Biochemist: What surface does this nanobody cover? Its target is a plasmid stabilization protein from Pseudomonadota.

Target: MRHFFSAEALSDLQRLHDFIAQENPAAASHVARELLDGISGLRRFPRMGKRVVIAPEQQAPDEIRDWLTGNYIVRYLILDDRIIILRIWHGKEDRG

Starting nanobody: EVQLVESGGGLVQPGGSLRLSCVGSGRISNIFFVGWYRQAPGQEPEFLARIFIFGNTYYADSVKGRFTISRDLAKSTVYLQMDYLKPEDTAVYYCNALLIDDGGEAWGQGTQVTVSS

The two are predicted to dock like this:
Amino acid sequence: MRHFFSAEALSDLQRLHDFIAQENPAAASHVARELLDGISGLRRFPRMGKRVVIAPEQQAPDEIRDWLTGNYIVRYLILDDRIIILRIWHGKEDRG
Amino acid sequence: EVQLVESGGGLVQPGGSLRLSCVGSGRISNIFFVGWYRQAPGQEPEFLARIFIFGNTYYADSVKGRFTISRDLAKSTVYLQMDYLKPEDTAVYYCNALLIDDGGEAWGQGTQVTVSS
């Protein structure tokens, strides 16, 4: 099983890097590395993330999951032969 | 696999300029960013500049206004333009890349820059 990033997910990762770099430039690439390494691990246990809740009493398809790691949320789509990374947020961000 | 090769280093007088090149080969579509670091003897490596997959750049404060990172996608090459060079800029300069698929890094072997009268 392989994984791929949407253009939006790559843009999210860059935004998150830039935010960290404002406070600690040396830490910014470390966080990006840890996120990318952790995301690569989703291939081994694709369903370890939680189902996404779109609204009260409304959930996304079971194939769309959120994986929480530290202060970050990774939203991804599970397909038969691959995972697509859809979005990445900091837990205190407005996802909407 | 990504391989990086630096070039363009050399001896330059204070106040002079150099342009370093970092040529990538292999699975270069797997690169999230390319960055430049330098290391003088007996010192820790120092981050200088970074250019991301979408073209955005970031600079260390120590080199803002003097160094410019850029790229030529057709040549798979990232450049570091260094202006107003000072003896304190003497170091081995390295490029590196952060890889999308696993957060791994690729490093070049380095190119020597010497700023001396």

Structural biologist: Mostly a helical face, from target Leu10 to Leu36, plus a strand carrying His3 and Phe5. Numbering is sequential along each chain. All structures and binding changes here are computed, not measured.

Biochemist: The first trial is Ile100→Met, in the binder's CDR3.

Structural biologist: It is predicted to be deleterious. Ile100 rests against target Phe5, and methionine leaves the binder without a reliable pose. A flexible chain may fit there less snugly than a branched one.

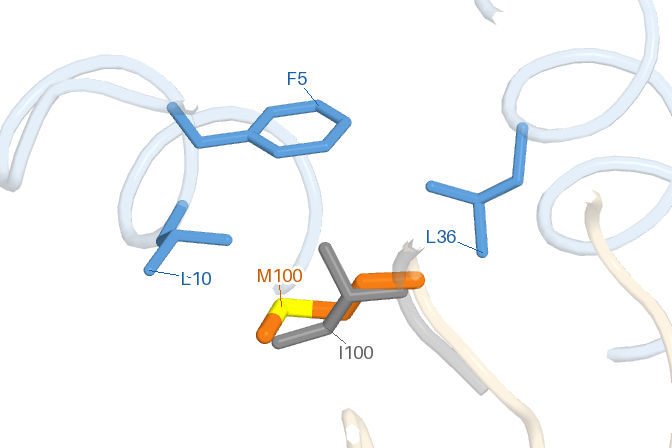
Ile100→Met near target Phe5, Leu10 and Leu36, with the old side chain gray, the new one orange and target residues blue. Here and below, any dashes link polar atoms that lie close in one sampled model; only those that persist from model to model count as bonds in the text.

Biochemist: And Phe54→Trp, in CDR2?

Structural biologist: That ranks far lower. Phe54 lies against target Leu10 and Ser11. The variant cannot be placed confidently, perhaps because the larger ring lacks room.

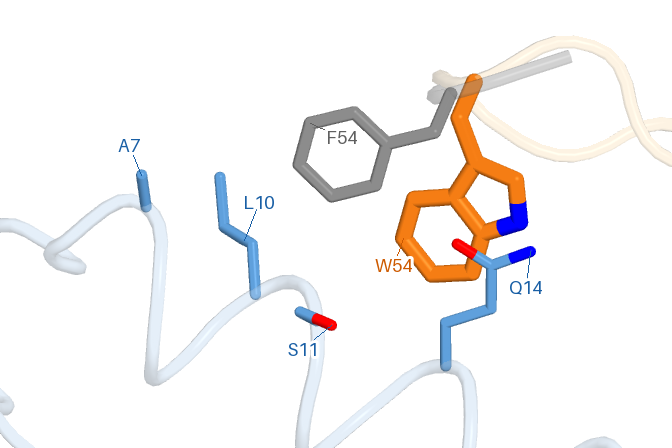
Phe54→Trp beside target Leu10, Ser11 and Gln14.

Biochemist: What about Leu98→Ser/Glu105→Leu, both in CDR3?

Structural biologist: The predicted effect is strongly negative. Leu98 covers target Ala32, Arg33 and Leu36, while Glu105 forms a salt bridge with that arginine. The pair removes both hydrophobic bulk and a charge, and either could explain why the pose becomes uncertain.

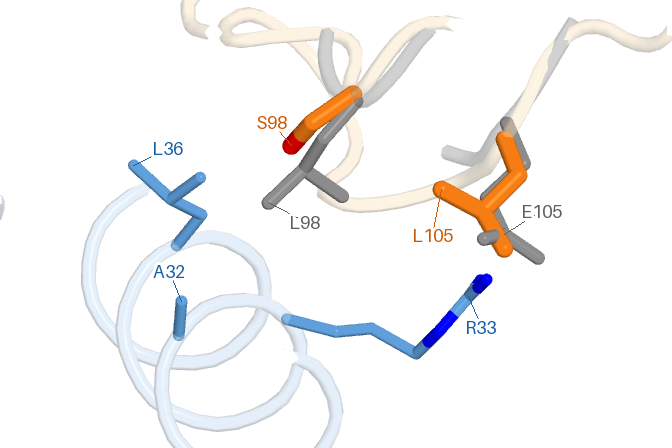
Leu98→Ser/Glu105→Leu on the earlier pose, with target Ala32, Arg33 and Leu36.

Biochemist: Gly103→Asp, in the same loop?

Structural biologist: It ranks much lower. Gly103 just grazes target Arg33, Leu36 and Asp37, and no dependable pose emerges with aspartate. The loop may need glycine's flexibility or small size.

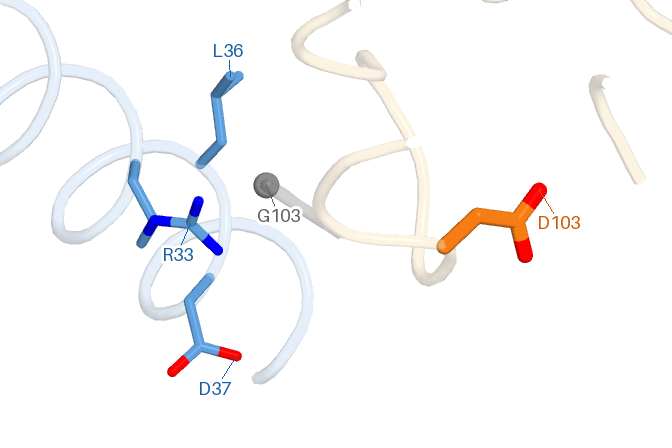
Gly103→Asp on the earlier pose, with target Arg33, Leu36 and Asp37.

Biochemist: How does Phe32→Tyr/Glu105→Ala fare?

Structural biologist: It is predicted to be highly deleterious, with no convincing placement. Phe32, in CDR1, nestles against target Leu10, Leu13 and Gln14. Tyrosine brings a hydroxyl to that largely greasy patch, but alanine also removes the salt bridge, so the blame cannot be assigned.

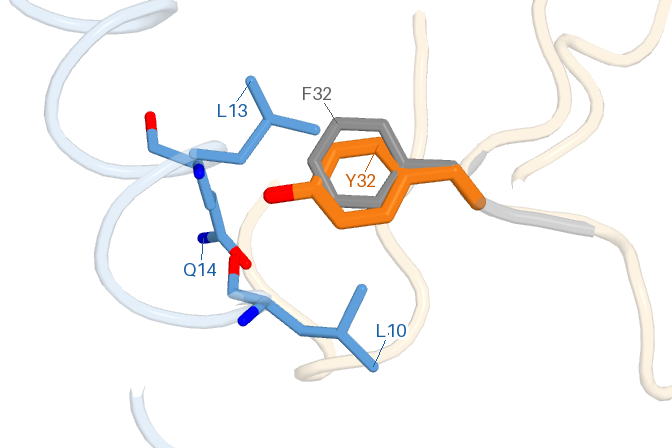
Phe32→Tyr on the earlier pose, with target Leu10, Leu13 and Gln14.

Biochemist: And Glu105→Arg alone?

Structural biologist: The predicted effect is negative, and the pose is unclear. A positive charge replaces the partner of target Arg33, plausibly turning attraction into repulsion.

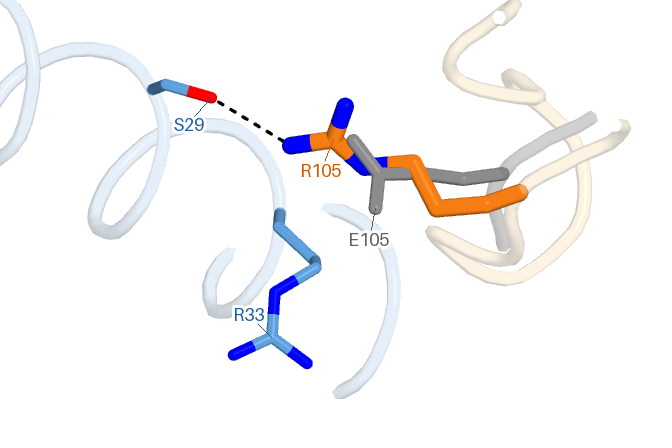
Glu105→Arg near target Ser29 and Arg33.

Biochemist: What does Phe54→Ile/Ile100→Glu do?

Structural biologist: It ranks far lower, without a trustworthy pose. Glutamate puts a charge where Ile100 meets target Phe5, which is probably costly, though reshaping the side chain beside target Leu10 and Ser11 may contribute.

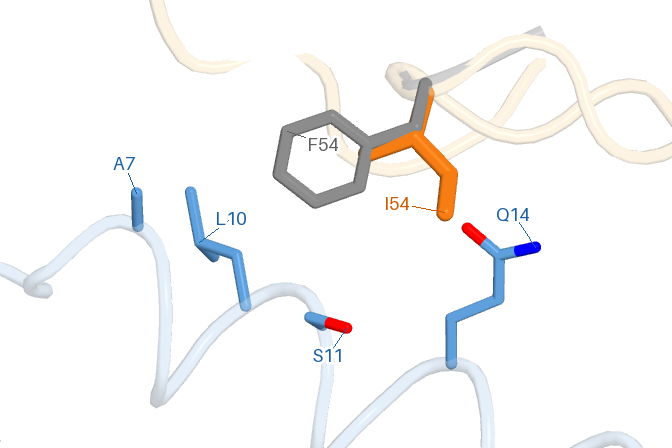
Phe54→Ile on the earlier pose, with target Leu10, Ser11 and Gln14.

Biochemist: Next is Phe54→Leu/Asn56→Ser, both in CDR2.

Structural biologist: This is predicted to be beneficial and becomes the current lead. Leu54 keeps the contacts with target Leu10 and Ser11, and Ser56 hydrogen-bonds to target Gln14, which asparagine only leaned against. Binder Ile100 reaches target Leu36 and binder Asp102 gains a backbone bond to target Asp37, while binder Tyr58 leaves target Pro25. Neither mutation can take the credit alone.

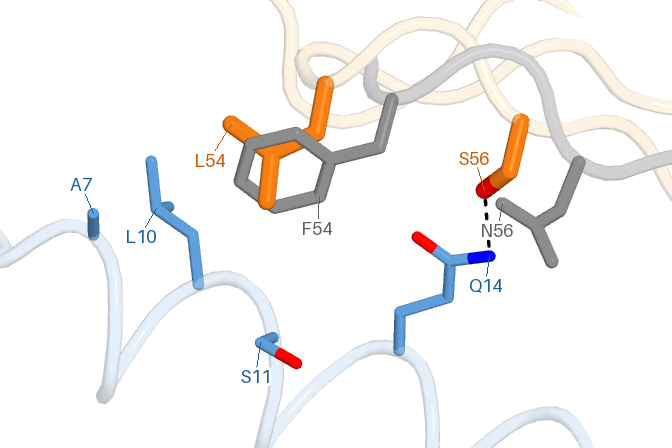
Phe54→Leu/Asn56→Ser with target Leu10, Ser11 and Gln14.

Biochemist: With those in place, Phe52→Val in CDR2?

Structural biologist: The predicted effect is strongly positive, so it joins the current lead. Phenylalanine touches target Gln14 and His17, valine only Gln14. Binder Phe32 and Phe33 now reach His17, and Phe32 also meets target Ala32, suggesting that the smaller side chain lets CDR1 settle in. That apparently outweighs CDR2 losing its contacts with target Leu10 and the bond from Ser56 to Gln14.

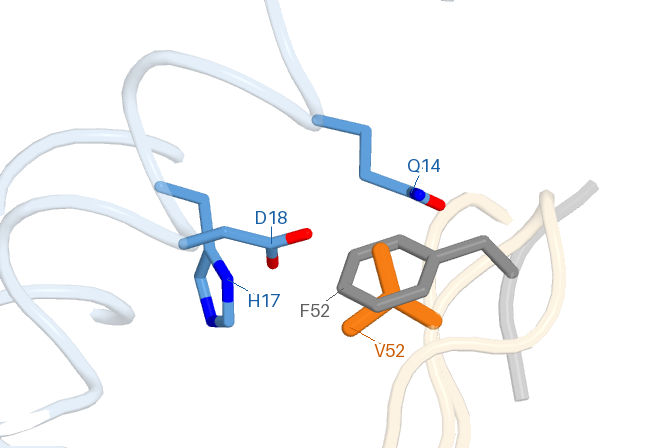
Phe52→Val with target Gln14, His17 and Asp18.

Biochemist: Then Ser56→Gln?

Structural biologist: It ranks lower. In the current lead, Ser56 hydrogen-bonds to target Asp18. Glutamine touches that residue without bonding, perhaps being too long to align its polar end.

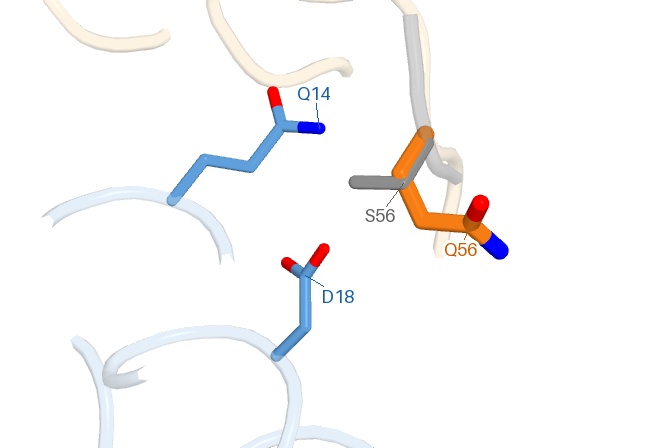
Ser56→Gln with target Gln14 and Asp18.

Biochemist: Back in CDR3, Leu99→Val/Gly103→Phe?

Structural biologist: The pair is predicted to be severely deleterious. Position 99 skims target Leu36 either way, and Phe103 finds no stable contact. The backbone bond to target His3 shifts from binder Asp101 to Ile100, and binder Tyr58 loses target Gln22. Replacing glycine may distort the loop, but valine could matter too.

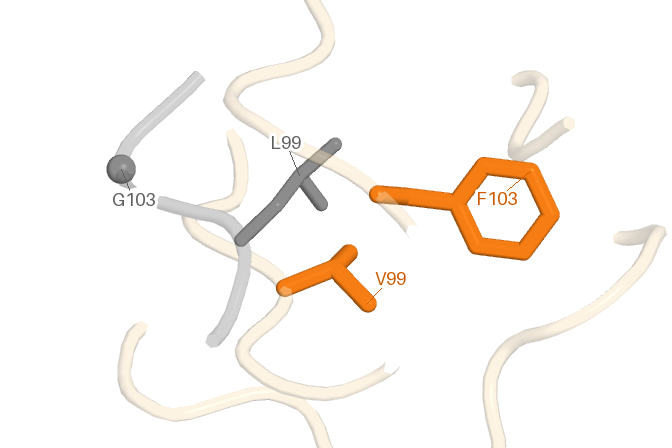
Leu99→Val/Gly103→Phe, with the old binder laid onto the new pose.

Biochemist: What about Ile53→Leu, in CDR2?

Structural biologist: It is predicted to be neutral and is not kept. Isoleucine only brushes target Leu10 and Gln14; leucine sits against the first and makes a backbone hydrogen bond to the second. Those extra contacts bring no evident gain.

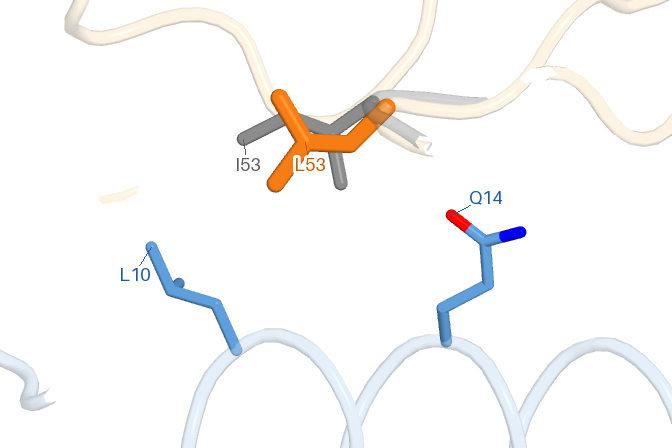
Ile53→Leu with target Leu10 and Gln14.

Biochemist: And Arg50→Gly, also in CDR2?

Structural biologist: It ranks about the same, so arginine stays. Glycine gives up hydrogen bonds to target His17 and the Pro25 backbone, and some other contacts shift. Binder Tyr37 gains bonds to target Ser29 and Arg33, which may compensate.

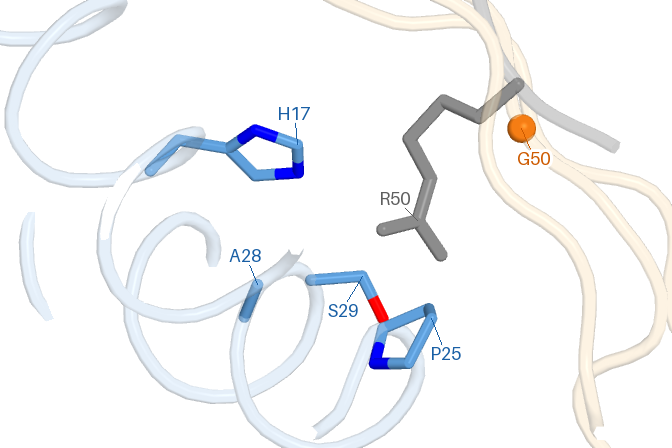
Arg50→Gly with target His17, Pro25, Ala28 and Ser29.

Biochemist: How about Val52→Ser?

Structural biologist: That ranks far lower. Serine hydrogen-bonds to target Gln14, where valine rests, but binder Phe32 loses target His17 and Ala32. Taken with the phenylalanine result, this suggests position 52 needs modest nonpolar bulk.

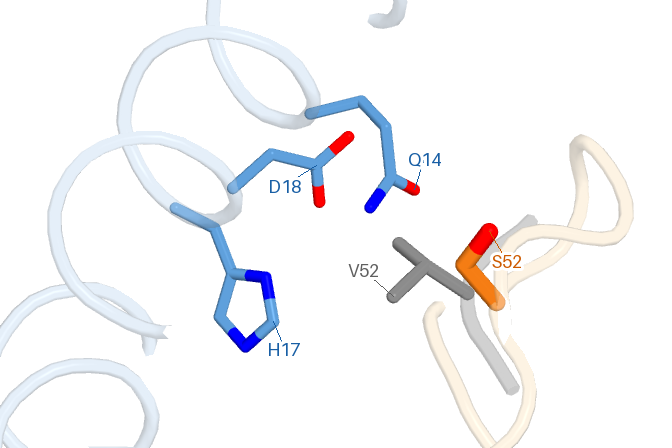
Val52→Ser with target Gln14, His17 and Asp18.

Biochemist: Tyr58→His, at the end of CDR2?

Structural biologist: The predicted effect is positive, and histidine enters the current lead. It keeps tyrosine's hydrogen bond to target Asp18 and contact with Ala21, but drops target His17 and Gln22. Binder Ile100 gains target Leu13, while binder Phe32 loses target Ala32. The smaller ring may allow better seating, though the contacts don't establish that.

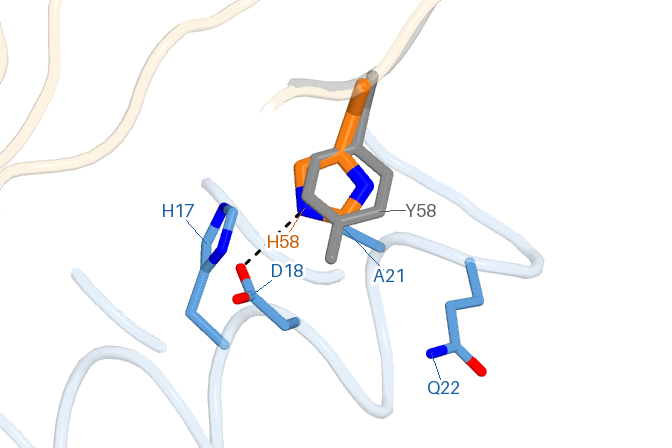
Tyr58→His with target His17, Asp18, Ala21 and Gln22.

Biochemist: And Ile53→Leu in this background?

Structural biologist: Again it is predicted to be neutral, and isoleucine stays. Both residues contact target Leu10. Leucine adds the backbone bond to target Gln14, but binder Ile100 loses target Leu13.

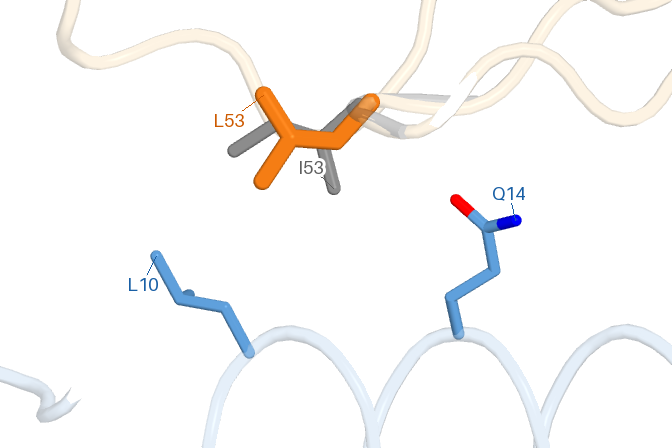
Ile53→Leu beside target Leu10 and Gln14.

Biochemist: What does Phe32→Ile do?

Structural biologist: It ranks much lower. Phe32 spans target Leu13, Gln14 and His17, and with isoleucine the binder's position becomes uncertain. Hydrophobicity alone seems insufficient; the broad, flat ring probably matters.

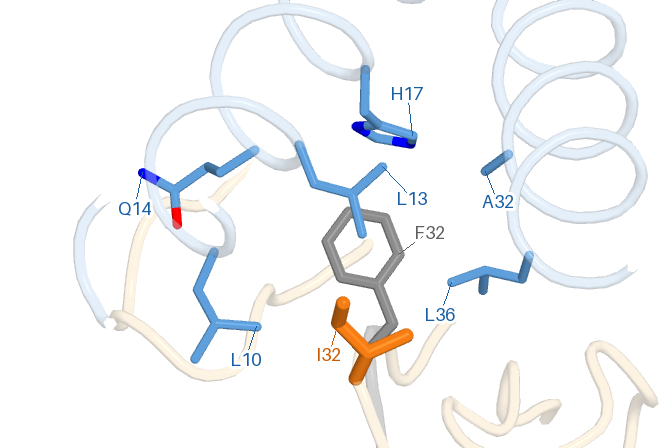
Phe32→Ile with target Leu13, Gln14, His17 and their neighbors.

Biochemist: Which design comes out best overall?

Structural biologist: The one carrying Phe52→Val/Phe54→Leu/Asn56→Ser/Tyr58→His. It ranks far higher than the start, with a confidently predicted interface.

Final nanobody: EVQLVESGGGLVQPGGSLRLSCVGSGRISNIFFVGWYRQAPGQEPEFLARIVILGSTHYADSVKGRFTISRDLAKSTVYLQMDYLKPEDTAVYYCNALLIDDGGEAWGQGTQVTVSS

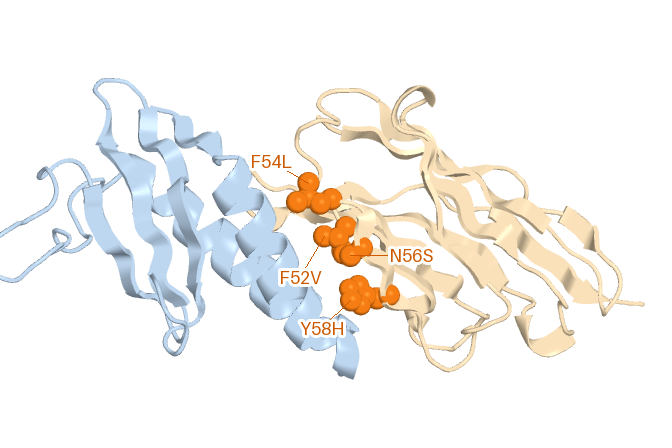
The final complex, with the target pale blue, the binder pale orange and side chains that differ from the start as orange spheres.

Biochemist: So what does this target want from a binder?

Structural biologist: The predictions favor a hydrophobic core: binder Phe32 against target Leu13, Gln14 and His17, Ile100 against target Phe5, Leu10 and Leu13, and Leu98 against target Ala32, Arg33 and Leu36, although Leu98 is never changed alone. The backbone of binder Asp101 ties CDR3 to target His3.

In CDR2 they favor compact side chains: nonpolar Val52 and Leu54 by target Gln14, and polar Ser56 and His58 bonding to target Asp18. Binder position 53 accepts isoleucine or leucine, and Arg50 appears dispensable.

They argue against phenylalanine or serine at binder position 52, tryptophan at 54, glutamine at 56, isoleucine at 32, methionine at 100, arginine at 105 and replacing Gly103. An added hydrogen bond is no guarantee of a better predicted fit, especially when the core loses contacts.